Target, a three-helix bundle dimerization domain-containing protein from an unclassified Streptomyces (possibly just one domain of it): MLIEPDEDVAIQRVAARLGASCGGARTPSEVETAVAMAYASLRAVRIRVYVPVLVERKARRILREHGGRTPVSRLGGSSGCESA

Starting nanobody (VHH), with its 125 residues numbered sequentially along the chain: QVQLQESGGGLVQAGGSLRLSCAASGRTGLINPMGWFRQAPGKEREFVAAILLYDPETKYVDSVKGRFTISRDNSKNTVYLEMNSLKPEDTAVYYCGAIKLVRDISTDPEKYKYWGQGTQVTVSS

Predicted complex (target, then binder):
């Protein structure tokens, strides 16, 4: 039997990954709030297996559009929160 | 790294009212829900009410519906429990609890990872 993590654990892992990749550009609180907002927006989705992937995508979008405080690193497109 | 601080407990006559507060501090961004549990002497800790911090959802135990109201002030990271029409059976230590990132409100105290120290509510007849 394959053991899959609980959904809440998977989302906490998303927050940890974003915190690590965005730490130079965002505070931990900004990342956490974006993840929590993204997760809440998907509360009614019926099929849950993709929710962690969707949360990560939505949280990154939130951080690009609304959460950032110091968008000084626009050079070369290598911001801390961008996926390659 | 989340700290919860309750306040507002005390001694009140039956039929009276109290307002409990729970202030959260530290790394609070992932906290959802926050809620209230109570423990009377010789009994297990039981669910009273909880609120989602990113949605307009609340839940109450049946015995307090219509008498207790949970609310929040996100700008202060604070949750309130307004307790009206208090009865002697409401006498307990009231604990504020919190979880990181659940989809739905849980009534199971074992799911709550962060707890305050509790505040005593005593309702005399």
């Amino acid at each position: 039997m394959l053991i899959e993590p609980d959904e809440d654990v998977a989302i906490q892992r998303v927050a940890a990954r974003l915190g690590a990749s965005c730490g130079g550009a965002r505070t931990p609180s900004e990342v956490e709030t974006a993840v929590a907002m993204a997760y809440a927006s998907l509360r009614a989705v019926r099929i849950r297996v993709y929710v962690p992937v969707l949360v990560e995508r939505k949280a990154r979008r939130i951080l690009r559009e609304h959460g950032g405080r110091t968008p000084v690193s626009r050079l070369g497109g290598s911001s801390g929160c961008e996926s390659a | 790294q989340v700290q919860l601080q309750e306040s507002g407990g005390g001694l009140v006559q039956a039929g009276g009212s109290l307002r409990l507060s729970c202030a959260a501090s530290g790394r609070t961004g992932l906290i959802n829900p926050m809620g209230w549990f109570r423990q009377a002497p010789g009994k297990e800790r039981e669910f009273v009410a909880a609120i989602l911090l990113y949605d307009p959802e609340t839940k109450y135990v049946d015995s307090v519906k219509g008498r207790f109201t949970i609310s929040r002030d996100n700008s202060k990271n604070t949750v309130y429990l307004e307790m009206n029409s208090l009865k002697p059976e409401d006498t307990a230590v009231y604990y504020c609890g919190a979880i990181k990132l659940v989809r739905d409100i849980s009534t199971d105290p074992e799911k709550y990872k962060y707890w305050g120290q509790g505040t005593q509510v005593t309702v005399s007849s």

The site lay mostly on two helical stretches of the target, one bearing I11, Q12 and A15, the other running from P28 to A40. It continued past the loop residue R43 to R48. The nanobody began with CDR1 against the end around P28 and E32, CDR2 over A36, M37 and R43, and CDR3 reaching from Q12 to R48.

All structures and outcomes here came from a prediction model rather than from measurement, and real binding may differ. Each mutant was made from, and compared with, the best design so far, called the baseline.

## Mutant 1: D55R

D55, in the nanobody's CDR2, only grazed the target's A40 and R43. Reversing its charge with D55R was predicted to be neutral, and the baseline stayed as it was.

The arginine lay against both target residues and hydrogen bonded to the backbone of A40, but it also brought a positive charge close to R43. The added contact and the repulsion may have cancelled out.

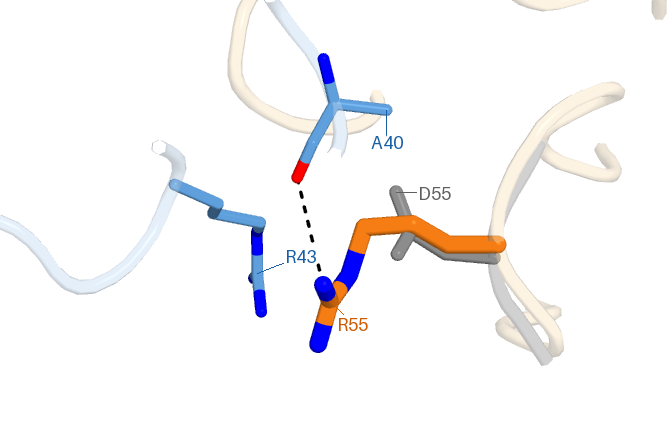
D55R near the target's A40 and R43, with the old side chain in gray, the new one in orange and target residues in blue. These views use one predicted model apiece and draw its polar contacts as dashes; the text goes by what most predictions agree on, which may be fewer bonds.

## Mutant 2: L30P

In CDR1, L30 rested on the target's A15, E32 and V35, spanning the two helices. The L30P mutant was expected to be a weaker binder and was dropped.

The model could not place it on the target with confidence, so there were no new contacts to inspect. Proline has less reach than leucine, restricts the backbone and lacks an amide hydrogen. Any of these could have unsettled the loop's fit on this largely nonpolar patch.

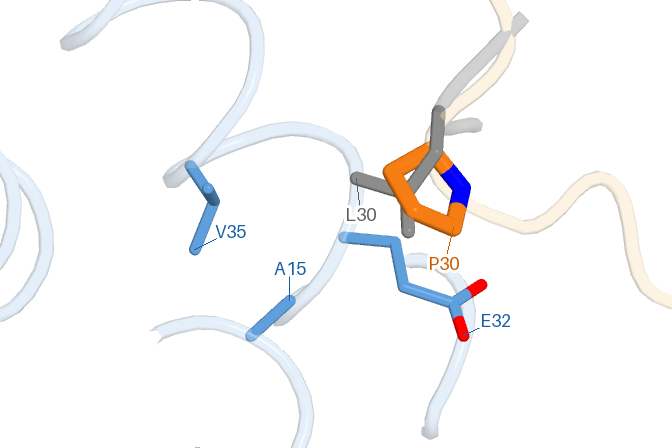
L30P shown with the target's A15, E32 and V35.

## Mutant 3: L30I

L30I exchanged the same leucine, lying on target residues A15, E32 and V35, for its isomer. By the model, this mutant was about as likely to bind as the baseline, which was kept.

Isoleucine touched only E32. Elsewhere, the nanobody's R27 lost contact with P28, and its L101 with Q12 and Y39, while K100 and R103 gained backbone hydrogen bonds to the target's Q12 and D8, respectively. Branching nearer the backbone apparently shifted the fit, with gains offsetting losses. A neutral outcome can hide a considerable rearrangement.

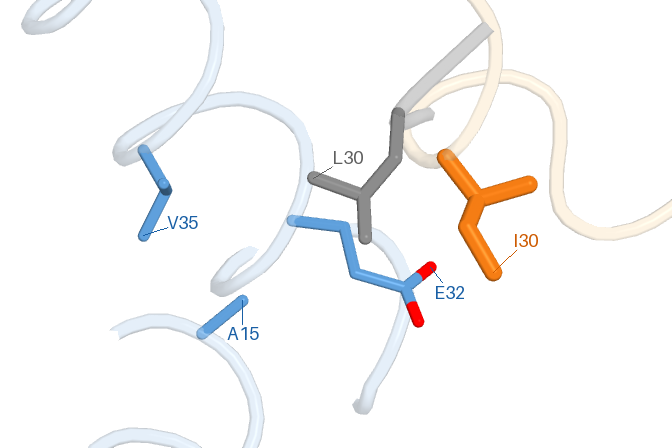
L30I shown with the target's A15, E32 and V35.

## Mutant 4: R103S

R103, in CDR3, hydrogen bonded with the target's R43 through both residues' backbones, and lay against R48 despite their shared positive charge. Shortening it with R103S was predicted to be deleterious, so the arginine stayed.

No reliable binding geometry emerged. Serine would have removed the repulsion from R48, but it was probably too short to replace arginine's packing and its reach to the target backbone. Nearby like charges do not by themselves show that a residue should go.

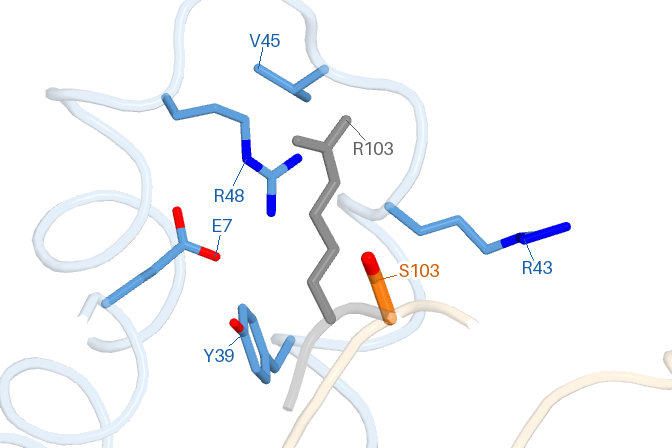
R103S with target residues E7, Y39, R43, V45 and R48.

## Mutant 5: R27I

The nanobody's R27, in CDR1, leaned on the target's P28 and formed a salt bridge with E32. R27I put a branched hydrocarbon in its place. The model rated this mutant less likely to bind, and it was not kept.

Its position on the target was uncertain. Isoleucine gave up the salt bridge, and its shape, bulky next to the backbone, may have kept it from making compensating contacts in this loop.

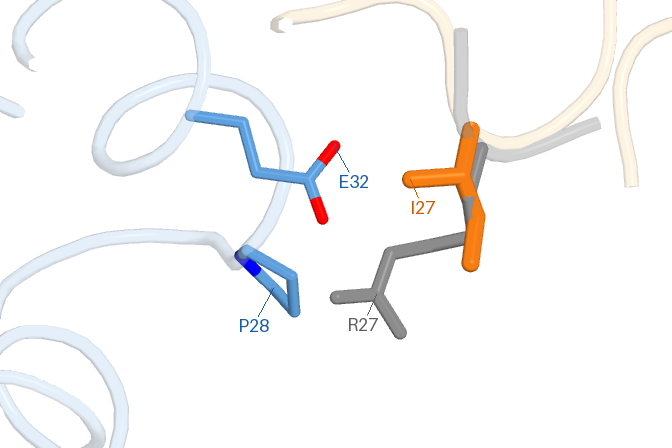
R27I beside the target's P28 and E32.

## Mutant 6: G29N

G29, also in CDR1, made only glancing contact with the target's E32, T33 and A36. With G29N came a small polar side chain, and the expectation was a weaker binder. The baseline was unchanged.

The model found no convincing complex. Glycine lets a loop approach a helix closely and adopt backbone angles that are costly for most residues, so asparagine may have crowded the site or reshaped the loop.

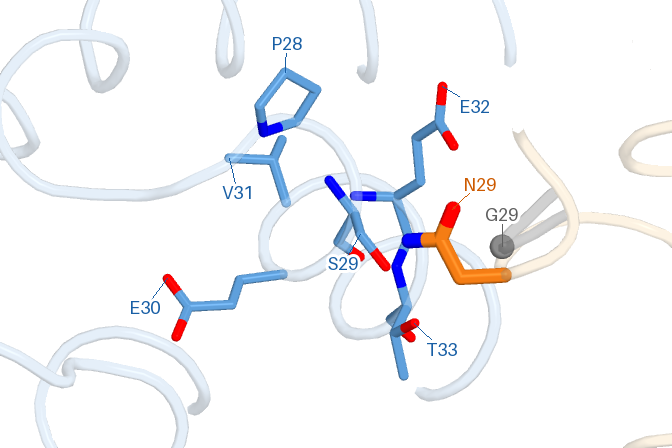
G29N, laid onto the earlier design's pose, with target residues P28, S29, E30, V31, E32 and T33.

## Mutant 7: K100Q

K100, in CDR3, lay against the target's Q12. K100Q, which removed the charge but kept a polar side chain, came out neutral in the prediction and was not adopted.

The glutamine just brushed Q12. The nanobody's Y54 gained contact with A40 and its R103 formed a salt bridge with E7, but R103 lost a hydrogen bond to the backbone of R43, and L101 left Q12. These exchanges seemed to balance, suggesting that little depended on the lysine's charge.

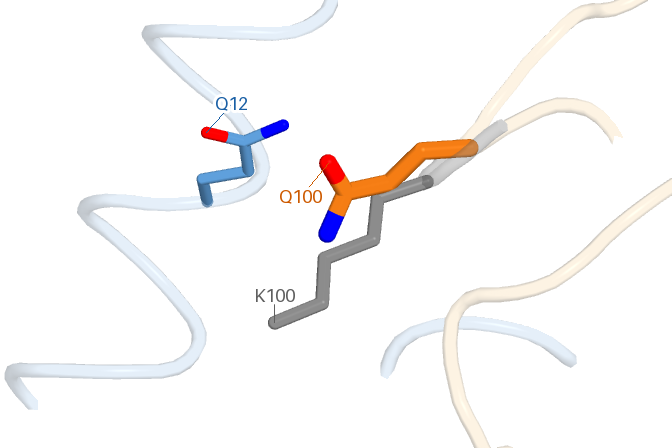
K100Q next to the target's Q12.

## Mutant 8: R27G

R27G removed the CDR1 side chain that contacted the target's P28 and paired with E32. A deleterious effect was predicted, and the mutation was discarded.

The mutant could not be placed reliably. Glycine offers neither packing surface nor charge, and it makes a loop more flexible, so it probably left this end of the interface with too little support.

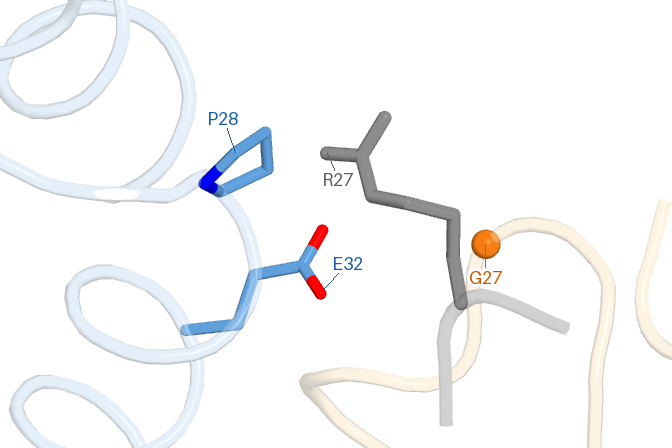
R27G beside the target's P28 and E32.

## Mutant 9: K100L

K100L made the CDR3 lysine that touched the target's Q12 into a nonpolar residue. This mutant was expected to bind about as strongly as the baseline and did not replace it.

Leucine sat against Q12 as lysine had. With charged, polar and hydrophobic side chains all faring alike, position 100 appeared to be a tolerant spot that contributed little specific chemistry.

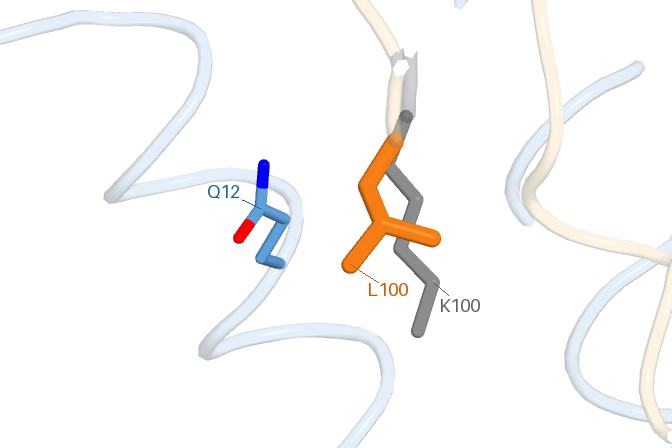
K100L next to the target's Q12.

## Mutant 10: Y54F

Y54, in CDR2, covered the target's A36 and M37. Y54F kept the aromatic ring and removed only the hydroxyl. By the model, binding became less likely, and tyrosine was retained.

No dependable pose was obtained. The original contacts did not explain the result, since the hydroxyl had no identified hydrogen bond to the target. It might have supported the loop or suited a partly exposed location, but that remained a guess.

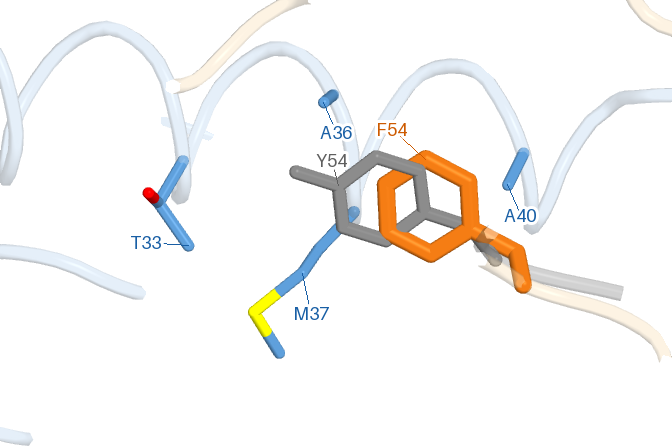
Y54F with the target's T33, A36, M37 and A40.

## Mutant 11: R27K

R27K kept a positive charge at the CDR1 position that met the target's P28 and E32. The mutant was predicted to be a weaker binder and was set aside.

The model did not settle on a binding mode. Lysine can form a salt bridge in principle, but it is shorter than arginine and lacks its broad, flat guanidinium group. Charge alone was evidently insufficient, which pointed to side-chain shape as a likely factor.

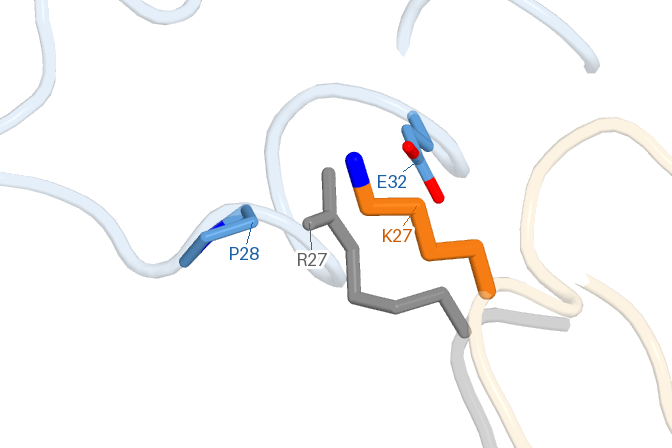
R27K beside the target's P28 and E32.

## Mutant 12: L52K

L52, in CDR2, made only marginal contact with the target's R43. L52K introduced a positive charge there. The mutation was predicted to be beneficial, and this mutant became the baseline.

Lysine's contact with R43 was just as marginal, and the nanobody's L101 lost its contact with Q12. Nothing in these contacts accounted for the gain, especially as lysine and arginine repel. An indirect effect on the nanobody's loops was one possibility.

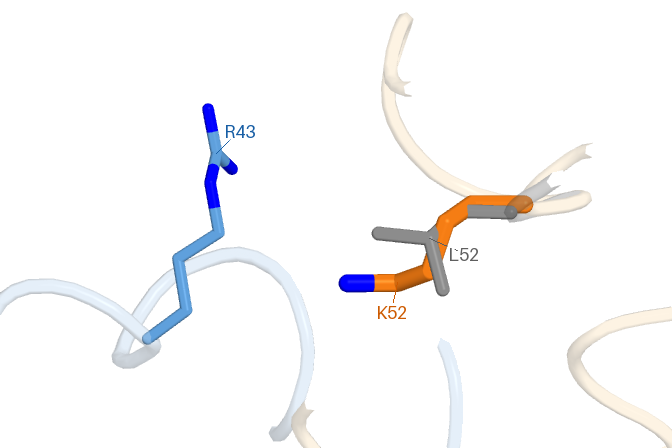
L52K near the target's R43.

## Mutant 13: P33Q

P33, in the nanobody's CDR1, had no consistent contact with the target. P33Q was made on the baseline carrying L52K, and the result was expected to be a much stronger binder. It became the new baseline.

Glutamine made no consistent target contact either. The changes appeared in CDR3, where L101 gained contact with the target's D8 and Q12 and left A36, while K100 came off Q12. Replacing proline may have freed the backbone or altered how the loops fitted together, letting CDR3 sit differently. A residue need not touch the target to matter greatly.

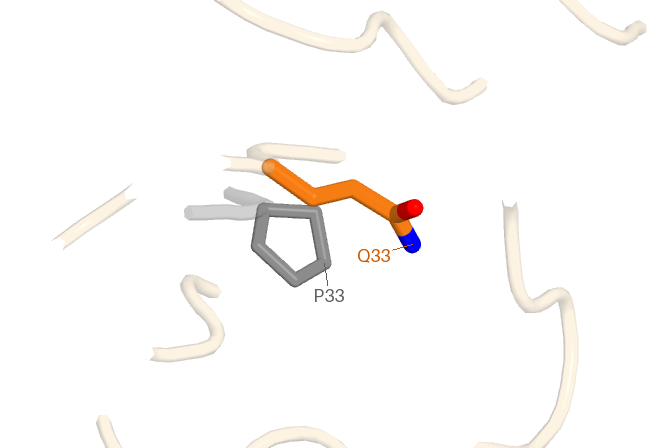
P33Q, with no target residue close enough to be drawn.

## Mutant 14: R27L

In the baseline carrying L52K/P33Q, the nanobody's R27 still formed its salt bridge with the target's E32 but no longer rested on P28. R27L replaced it with a hydrophobic side chain. The model judged the mutant more likely to bind, and the mutation was carried forward.

Leucine nestled against P28, S29 and E32. Backbone hydrogen bonds also appeared between the nanobody's L30 and the target's E32, and between L101 and Y39. Snug packing at the start of the helix probably outweighed the salt bridge. Leucine branches farther from the backbone than isoleucine, which may explain their different outcomes. However, R27I was tested before L52K/P33Q, so the background could also have mattered.

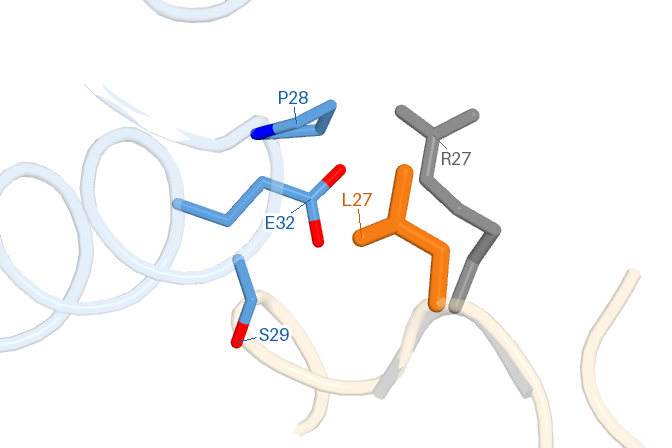
R27L beside the target's P28, S29 and E32.

## Mutant 15: Y54E

Y54E put an acidic side chain in place of the CDR2 tyrosine lying over the target's A36 and M37. It was predicted to be strongly deleterious, and the baseline was retained.

The model gave no trustworthy complex. Glutamate removed the ring's broad surface and would have placed a charge against nonpolar residues that cannot compensate for its loss of water. Together with Y54F, this suggested that both ring and hydroxyl were useful.

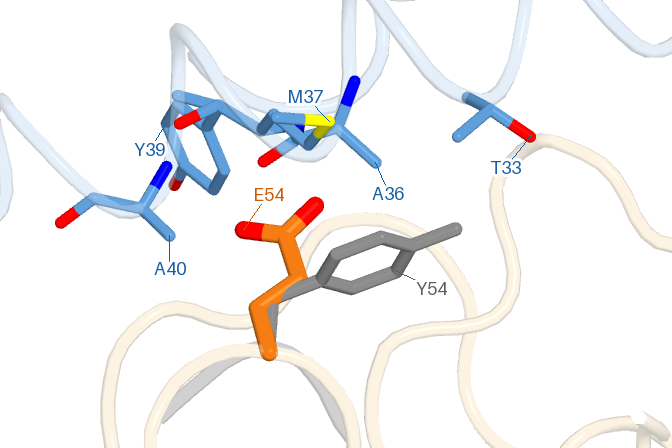
Y54E, laid onto the earlier design's pose, with target residues T33, A36, M37, Y39 and A40.

## Mutant 16: G29H

By this stage, G29 in CDR1 made a backbone hydrogen bond to the target's E32. G29H added an imidazole ring at that position. A weaker binder was expected, so glycine stayed.

Histidine kept the hydrogen bond and pressed against S29 and E32, but the nanobody's L27 lost its contacts with P28, S29 and E32. The ring appeared to displace a more useful neighbor. As with G29N, the likely lesson was that this position had little room for a side chain.

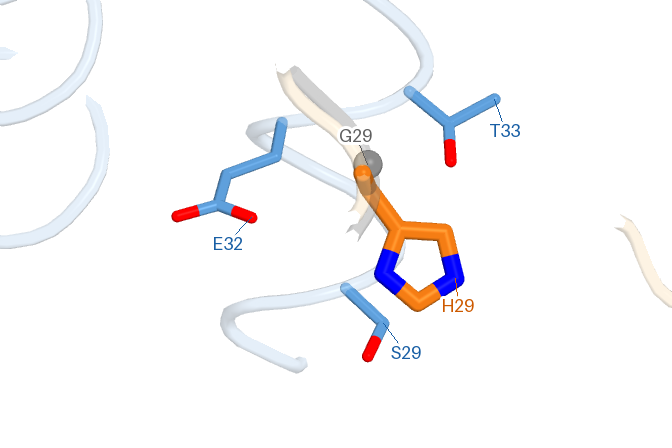
G29H with the target's S29, E32 and T33.

## The best design and what the target wants

The best design was mutant 14, carrying R27L/P33Q/L52K. It had a confidently modelled interface and was expected to be a much stronger binder than the starting nanobody.

Final sequence: QVQLQESGGGLVQAGGSLRLSCAASGLTGLINQMGWFRQAPGKEREFVAAIKLYDPETKYVDSVKGRFTISRDNSKNTVYLEMNSLKPEDTAVYYCGAIKLVRDISTDPEKYKYWGQGTQVTVSS

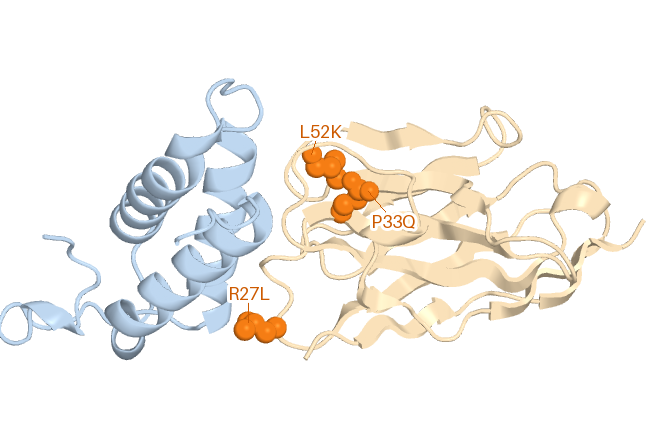
The whole final complex, with the target in pale blue, the nanobody in pale orange and the side chains that differ from the start as orange spheres.

In CDR1, the predictions favored leucine at position 27 against the target's P28, S29 and E32, at least alongside P33Q/L52K. They favored glycine at 29 and an aliphatic residue at 30, where leucine covered A15, E32 and V35 and isoleucine was tolerated. The backbones of both 29 and 30 hydrogen bonded to E32.

In CDR2, they favored tyrosine at 54 over the target's A36 and M37. In CDR3, the long R103 hydrogen bonded to the backbones of R43 and V45 and lay against R48. The nanobody's L101 contacted D8, I11, Q12 and Y39, and its D104 paired with R43, although neither was tested by mutation. Glutamine at 33 and lysine at 52 were favored for reasons that seemed indirect, while positions 55 and 100 tolerated the changes tried.

The predictions argued against added bulk at 29, proline at 30 or 33, phenylalanine or glutamate at 54, and serine at 103. In the starting background, they also disfavored isoleucine, glycine and lysine at 27. Overall, they favored close-fitting, largely nonpolar side chains on the target's helices, with hydrogen bonds and an acidic partner at the R43 loop.